# Fitting a minibinder to a DUF551 protein

A tryptophan sits on a strand of the target, a DUF551 domain-containing protein from a Magnetococcales bacterium, amid a hydrophobic patch shared between strands and a helix. A 63-residue, two-helix minibinder lies across it. All structures and outcomes here come from computation, not experiment.

Target: MTQTEQSFKKKTLSELSKQFESWGFTDIRTPHLPEKHLPTRTVSGFHPDMTFKKHNVLFIVEVVSGGVLENDGNFDKWLVYSDRAKDVKGCFWILVPEGCKVEFVSKINDLYINASVHEL

Starting binder: DEYKEKLDRAVFILFKIAFKIIAIKQEIKKSSSKGTKRKLKKELKKLKKKAKYFLKKIEKLSQ

Predicted structure:
């Protein structure tokens, strides 16, 4: 992940966390904000970009920037997040750039990754 | 499962509204035009109303 990408996630997730807190969302965690608790690690040690809860339902969120389909390493962690969401009856979101949804849905289906793919 | 799907959709709509609110607040800070700021603040109020509607919808899902 590039320095520019890291800075974008940090700015965006900081403001989103504040907005979601004001709306009563709970247990907001992200590794991109040092003042927040880290998301619960999986057995493999991965941290999602963000997690939060509403009505005790866990949401696991991954934010995709350009070039992700060229990096198979991301799919390993998404499999883990998919399994975690299934186990706790939560939601796993993969947020993708506009125009990329069909491509990502096709790829994650091939890999048996269960996620809601949403365009920003 | 119907509950989770409805919650997921409403929470994602709120997520998108949050992005728009953040963007508009930044545009307000950058603008030097009183007319532009007034238009943006009006749009911001509309987004906050829309968010309130979906927050109420989420509350009703738990009843």
């Amino acid at each position: 992940m590039t320095q520019t990408e890291q800075s974008f996630k940090k700015k965006t997730l900081s403001e989103l966390s504040k907005q979601f807190e004001s709306w009563g969302f709970t247990d907001i965690r992200t590794p991109h904000l040092p003042e927040k608790h880290l998301p619960t690690r999986t057995v493999s040690g991965f941290h999602p970009d963000m997690t939060f809860k509403k009505h005790n339902v866990l949401f696991i969120v991954e934010v995709v920037s350009g070039g992700v389909l060229e990096n198979d390493g991301n799919f390993d962690k998404w499999l883990v997040y998919s399994d975690r969401a299934k186990d706790v009856k939560g939601c796993f979101w993969i947020l993708v750039p506009e125009g990329c949804k069909v491509e990502f849905v096709s790829k994650i289906n091939d890999l048996y990754i269960n996620a809601s793919v949403h365009e920003l | 499962d119907e509950y989770k799907e409805k919650l997921d959709r409403a929470v994602f709509i709120l997520f998108k509204i949050a992005f728009k609110i953040i963007a508009i607040k930044q545009e307000i800070k950058k603008s030097s035009s009183k007319g532009t700021k007034r238009k943006l603040k009006k749009e911001l109020k509309k987004l906050k109303k829309k968010a309130k509607y979906f927050l109420k919808k989420i509350e009703k899902l738990s009843q």

Every change is to the binder. Each trial is compared with the baseline, the best design so far.

## Trial 1: Leu14 to Gln, Phe15 to Leu, Phe19 to Ala

On the first helix, Leu14 touches the target's Trp23 and Phe25, Phe15 its Leu16, Phe20, Trp93 and Leu95, and Phe19 its Thr12, Leu16 and Leu120. Predicted affinity declines from the baseline. Gln14 and Leu15 keep their partners, and Leu15 adds target Leu120, but Ala19 loses contact. That gap, or polar glutamine against aromatic rings, may be the cost.

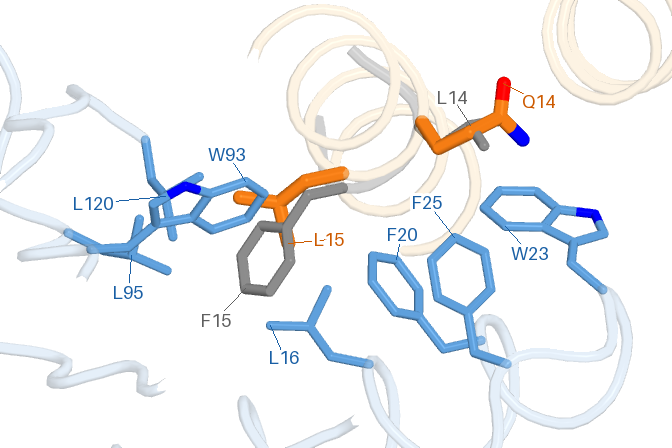
Phe15 to Leu and Leu14 to Gln, old side chains gray and new orange, with target Phe20, Trp23, Phe25 and Trp93 in blue. In every panel, a dashed line is a polar contact in that particular model; the description keeps to bonds found in a majority of the models.

## Trial 2: Leu14 to Tyr

Leu14 rests against the target's Trp23 and Phe25. Evaluated alone, tyrosine hurts predicted binding badly. No reliable pose emerges, so crowding by the larger ring is only a guess.

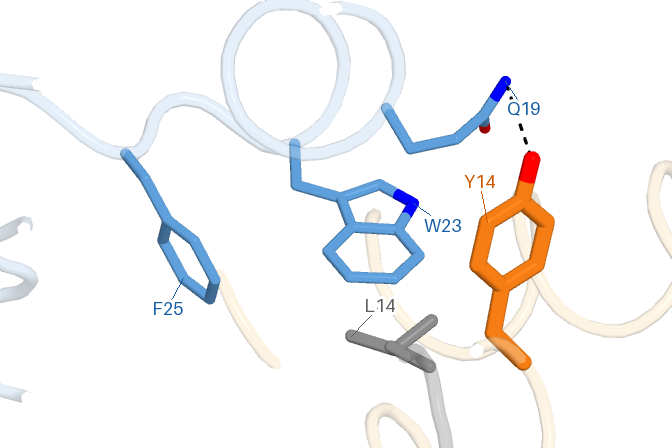
Leu14 to Tyr beside target Gln19, Trp23 and Phe25.

## Trial 3: Ala18 to Arg, Phe19 to Glu, Ile22 to Val

All face the target's helix: Ala18 at Gln19 and Trp23, Phe19 at Thr12 and Leu16, and Ile22 at Glu15 and Leu16. The outcome for modelled engagement is a large loss. The binder cannot be placed confidently, perhaps because charges now occupy nonpolar packing positions.

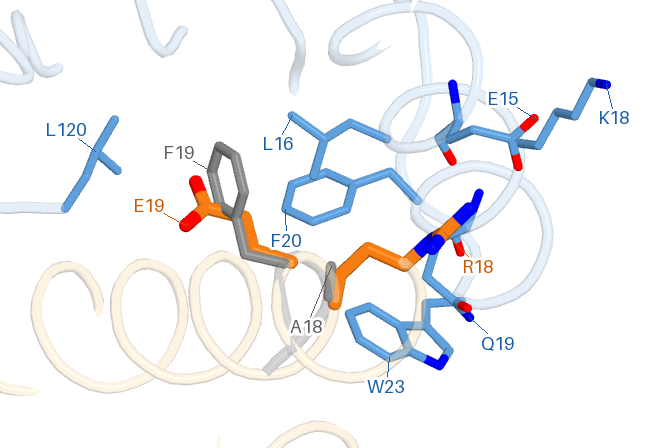
Ala18 to Arg and Phe19 to Glu, laid onto the earlier pose, near target Leu16, Gln19 and Trp23.

## Trial 4: Val11 to Ala, Ile22 to Leu, Ser62 to Thr

Val11 nestles among the target's Phe25, Phe52, Phe59 and Trp93. Ile22 meets its Glu15 and Leu16, while Ser62, on the second helix, grazes its His55. Per the model, these changes probably leave affinity about the same. Ala11 loses target Phe52, Leu22 keeps its partners and Thr62 settles against target His55, so small effects may cancel.

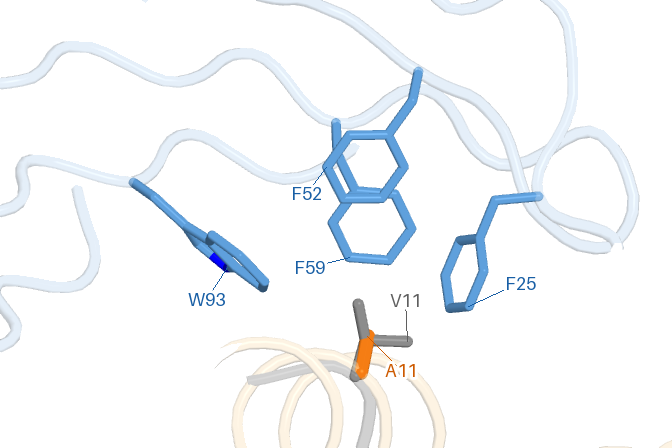
Val11 to Ala among target Phe25, Phe52, Phe59 and Trp93.

## Trial 5: Phe15 to Ile

Phe15 spans the target's helix (Leu16, Phe20) and strands (Trp93, Leu95). Given isoleucine, the binder is predicted to bind far worse. Ile15 loses both target leucines. Branching next to the backbone probably gives it the wrong shape to fill this pocket.

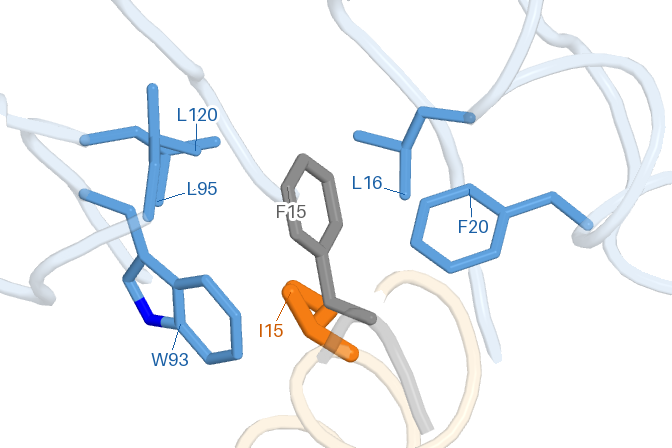
Phe15 to Ile with target Leu16, Phe20, Trp93 and Leu95.

## Trial 6: Asp8 to Lys, Phe19 to Tyr, Glu59 to Thr

Asp8 touches the target's Cys91 and hydrogen-bonds to its Trp93 and Ser116. Phe19 meets its Thr12, Leu16 and Leu120, and Glu59 brushes its His55. Computed binding strength seems level with the baseline. Lys8 drops the hydrogen bonds, Tyr19 loses target Leu16, Thr59 makes no lasting contact, and binder Lys4 releases target Gly90 and Cys91. Either these contacts matter little or something compensates.

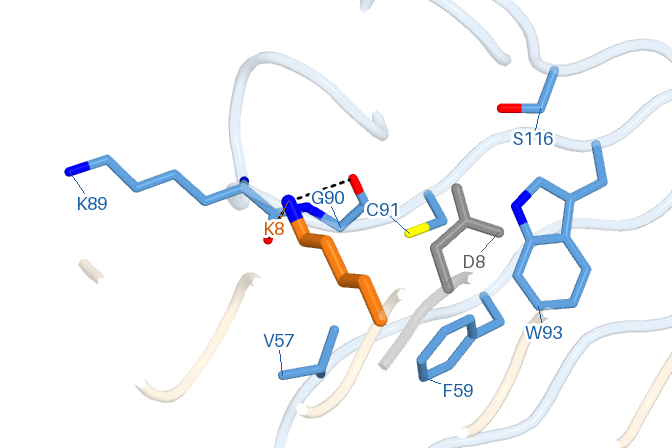
Asp8 to Lys near target Cys91, Trp93 and Ser116.

## Trial 7: Lys4 to Met, Leu7 to Phe, Phe12 to Leu

Lys4 hydrogen-bonds to the target's Gly90 backbone, Leu7 lies on its Val57 and Phe59, and Phe12 on its Trp93 and His118. Predicted affinity falls below the baseline. Phe7 adds target Lys54 and His55, and Leu12 keeps its partners, but Met4 barely reaches the target. Binder Tyr3 and Asp8 also lose hydrogen bonds to target His55 and Trp93, respectively, suggesting this end of the helix sits less well.

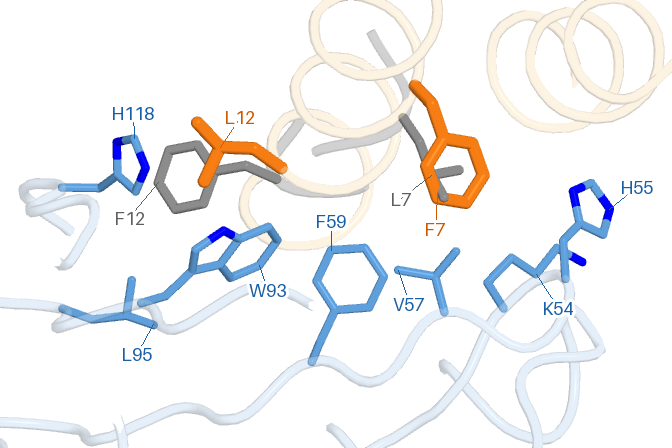
Leu7 to Phe and Phe12 to Leu with target Val57, Phe59, Trp93 and His118.

## Trial 8: Phe15 to Leu

Phe15 fills the pocket of target Leu16, Phe20, Trp93 and Leu95. Evaluated alone, leucine neither helps nor hurts predicted binding. Unlike isoleucine, it keeps all these partners, so shape seems to matter more than aromaticity. Trial 1's decline therefore probably comes from its other changes.

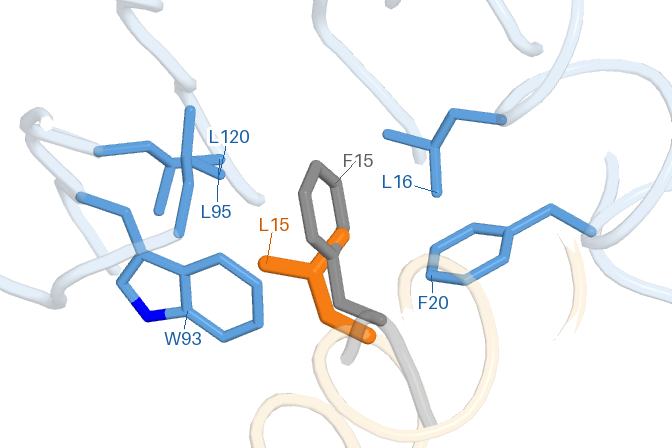
Phe15 to Leu with target Leu16, Phe20, Trp93 and Leu95.

## Trial 9: Asp8 to Phe, Ile17 to Met, Ile22 to Asn

Asp8 bonds to the target's Trp93 and Ser116, Ile17 touches its Trp23, and Ile22 its Glu15 and Leu16. The modelled outcome for engagement is a loss. Phe8 trades hydrogen bonds for packing on target Val57 and Phe59, Met17 leaves the interface, and Asn22 loses target Leu16. Thinner hydrophobic cover on the target's helix is one possible cause.

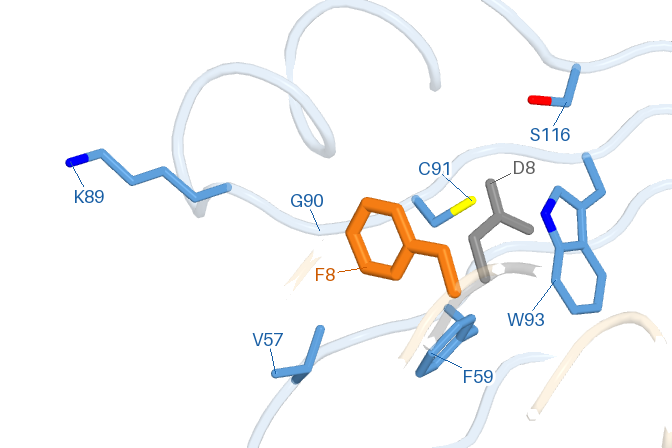
Asp8 to Phe near target Val57, Phe59, Cys91 and Trp93.

## Trial 10: Phe15 to Leu, Leu55 to Tyr, Ile58 to Arg

Phe15 occupies its pocket, while on the second helix Leu55 touches the target's Trp23 and Ile58 its Lys54. Per the model, affinity probably drops sharply. No dependable pose results. Since Leu15 is tolerated alone, suspicion falls on Tyr55's bulk or Arg58's positive charge beside the target lysine.

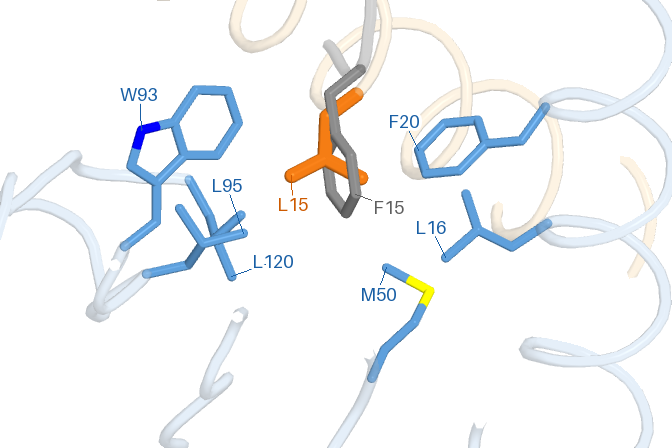
Phe15 to Leu near target Leu16, Phe20, Met50 and Trp93.

## Trial 11: Phe19 to Tyr

Phe19 contacts the target's Thr12, Leu16 and Leu120. Given tyrosine, the binder is expected to bind better, and this becomes the baseline. Tyr19 retains only target Thr12, while binder Phe15 picks up target Leu120. A hydroxyl may suit the pocket's rim, though the contacts do not clearly explain the gain.

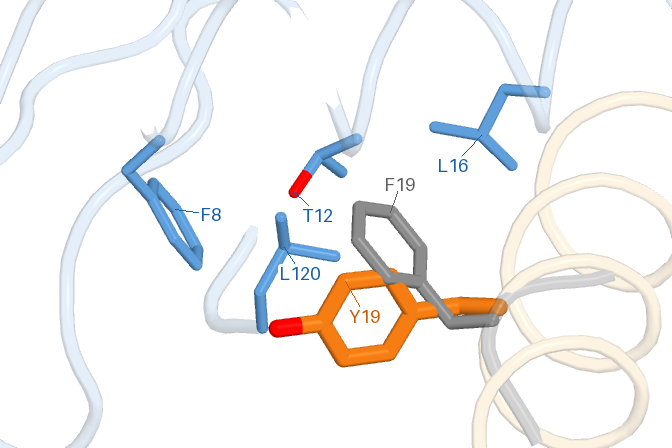
Phe19 to Tyr with target Phe8, Thr12, Leu16 and Leu120.

## Trial 12: Val11 to Ala, Phe15 to His, Glu59 to Asn

Val11 and Phe15 both touch the target's Trp93. In this baseline, Glu59 forms a salt bridge with its Lys54 and a hydrogen bond with its His55. Predicted binding strength is far below the baseline. The pose becomes uncertain. Polar histidine in a hydrophobic pocket is the likeliest cause, though it is not tested alone.

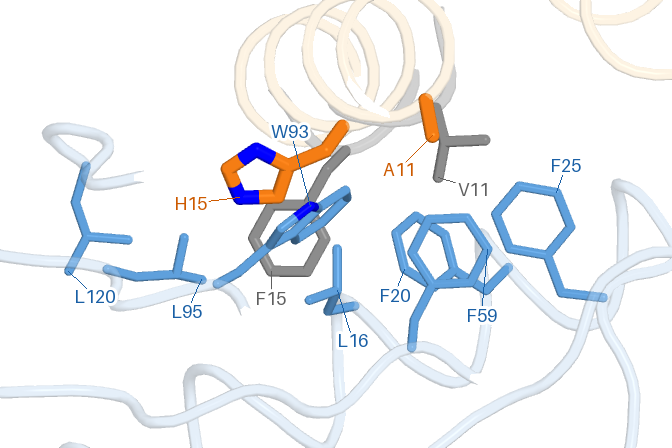
Phe15 to His and Val11 to Ala near target Phe20, Phe25, Phe59 and Trp93.

## Trial 13: Lys4 to Ile, Phe15 to Leu, Glu59 to Gln

Lys4 holds the target's loop at Gly90, Phe15 fills its pocket out to target Leu120, and Glu59 pairs with target Lys54. Computed affinity declines from the baseline. Ile4 shifts to target Val57, Leu15 misses Leu120, and Gln59 cannot form the salt bridge. Lost polar anchors could explain the decline.

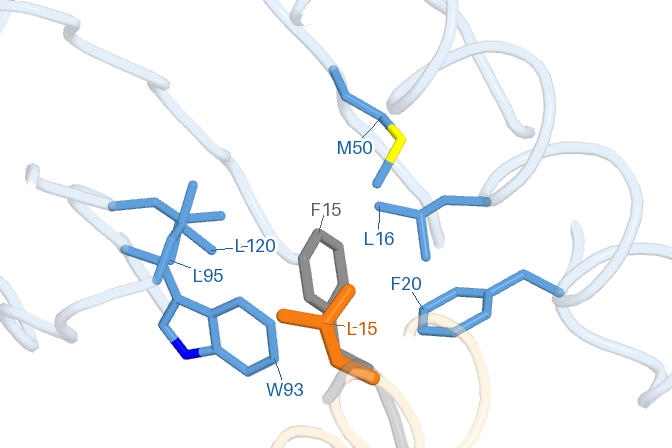
Phe15 to Leu with target Leu16, Phe20, Leu95 and Leu120.

## Trial 14: Asp8 to Ala

Asp8 touches the target's Cys91 and hydrogen-bonds to its Trp93 and Ser116. Evaluated alone, alanine neither helps nor hurts predicted binding. Ala8 only skims the surface. The hydrogen bonds may barely repay the cost of stripping water from aspartate.

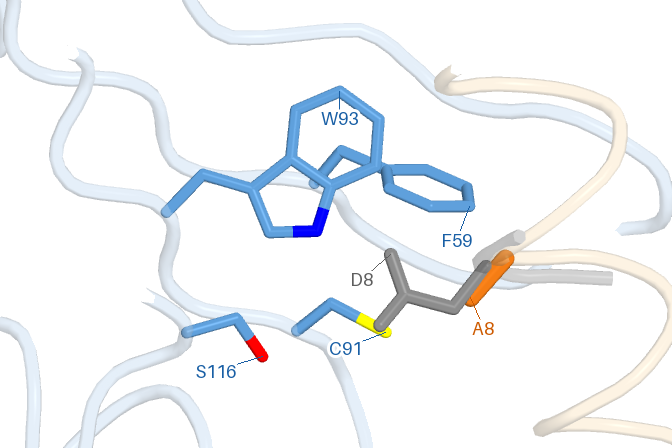
Asp8 to Ala near target Phe59, Cys91, Trp93 and Ser116.

## Trial 15: Leu14 to Met, Phe15 to Val, Ser62 to Asp

Leu14 covers the target's Trp23 and Phe25, Phe15 reaches its Leu95 and Leu120, and Ser62 touches its His55. The predicted outcome for engagement is a heavy loss. Asp62 keeps its partner, but Met14 loses target Phe25, and Val15 misses Leu95 and Leu120. Short and branched near the backbone, valine probably underfills the pocket as isoleucine does.

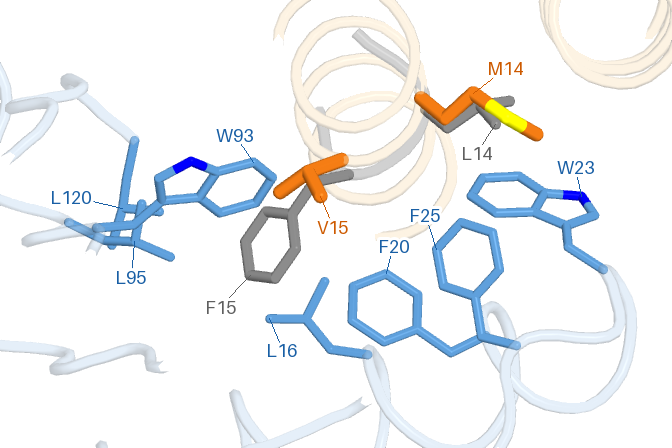
Phe15 to Val and Leu14 to Met with target Trp23, Phe25, Trp93 and Leu95.

## Trial 16: Phe15 to Met

Phe15 contacts the target's Leu16, Phe20, Trp93, Leu95 and Leu120. Per the model, methionine probably lowers affinity. Met15 loses target Leu95 and Leu120. Isoleucine and valine also miss Leu95, whereas leucine keeps it, so that contact may mark a well-filled pocket.

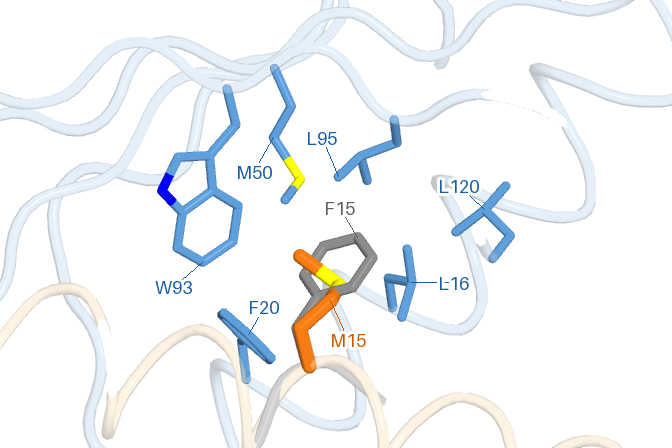
Phe15 to Met with target Phe20, Trp93, Leu95 and Leu120.

## Trial 17: Phe12 to Met, Ile21 to Met, Ala23 to Met

Phe12 lies on the target's Trp93 and His118, Ile21 grazes its Gln19 and Trp23, and Ala23 has no stable contact. With these methionines, the binder is predicted to bind better, and all are carried forward. Met12 and Met21 match their predecessors' contacts, while Met23 reaches the target's Phe8. Extending the hydrophobic interface is a plausible reason, but no change is isolated.

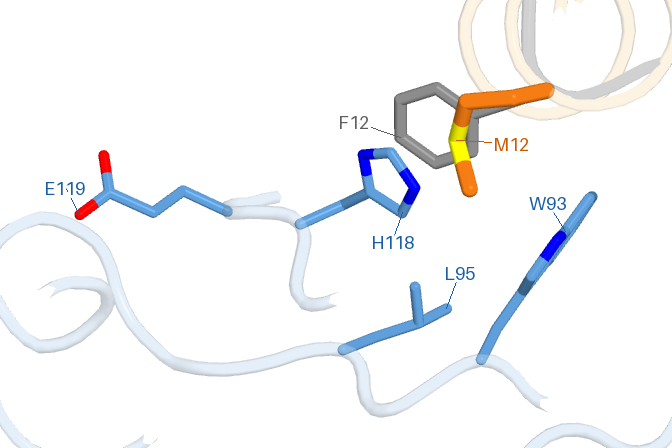
Phe12 to Met near target Trp93, Leu95 and His118.

## Trial 18: Val11 to Tyr, Tyr19 to Asp, Ser62 to Tyr

Val11 sits in the target's aromatic cluster, Tyr19 touches its Thr12, and Ser62 brushes its His55. Modelled binding strength seems far lower than the baseline's. Tyr11 swaps target Phe52 for Lys54, Asp19 loses target Thr12, and Tyr62 packs against target His55 and Val57. Binder Tyr3 and Lys4 lose their hydrogen bonds. Tyr11 may pry the helix away, and Asp19's charge may suit the rim poorly.

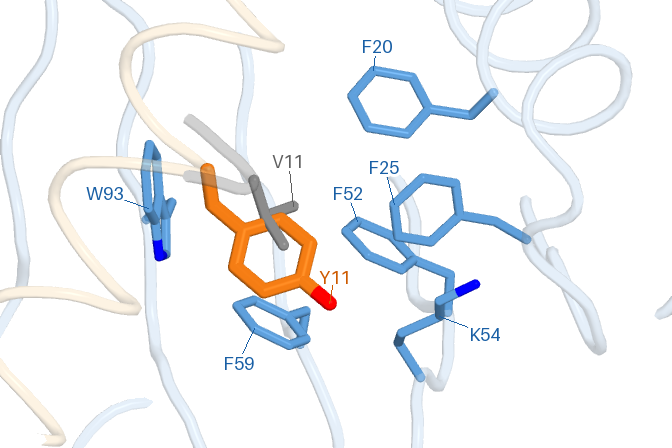
Val11 to Tyr among target Phe25, Phe52, Lys54, Phe59 and Trp93.

## What this target wants

The best design comes from trial 17 and is predicted to bind far better than the start, with a confidently modelled interface. It carries Phe12 to Met, Phe19 to Tyr, Ile21 to Met and Ala23 to Met.

Final binder: DEYKEKLDRAVMILFKIAYKMIMIKQEIKKSSSKGTKRKLKKELKKLKKKAKYFLKKIEKLSQ

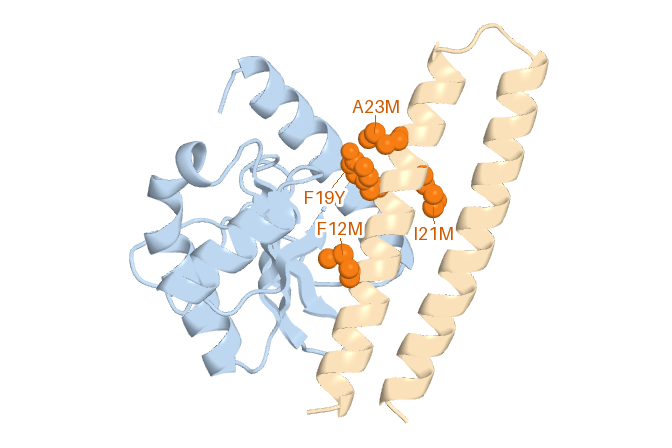
The final complex, target pale blue and binder pale orange, with side chains that differ from the start as orange spheres.

The predictions favor a closely fitted hydrophobic face on the binder's first helix. Position 15 wants phenylalanine, or possibly leucine, reaching the target's Leu95. Compact Val11, Leu14 and Ala18 suit the target's aromatic residues. Tyrosine is preferred at 19, and methionines at 12, 21 and 23 help as a set.

At the edges, the predictions lean toward keeping Lys4 by the target's Gly90 and Glu59 by its Lys54, although trial 6 gives up the Lys4 contacts and Glu59 without a net loss. Asp8 appears dispensable.

The clearest things to avoid are isoleucine or methionine at 15 and tyrosine at 14. Combined changes also warn against valine or histidine at 15, tyrosine at 11 or 55, and charges at 18, 19 or 58.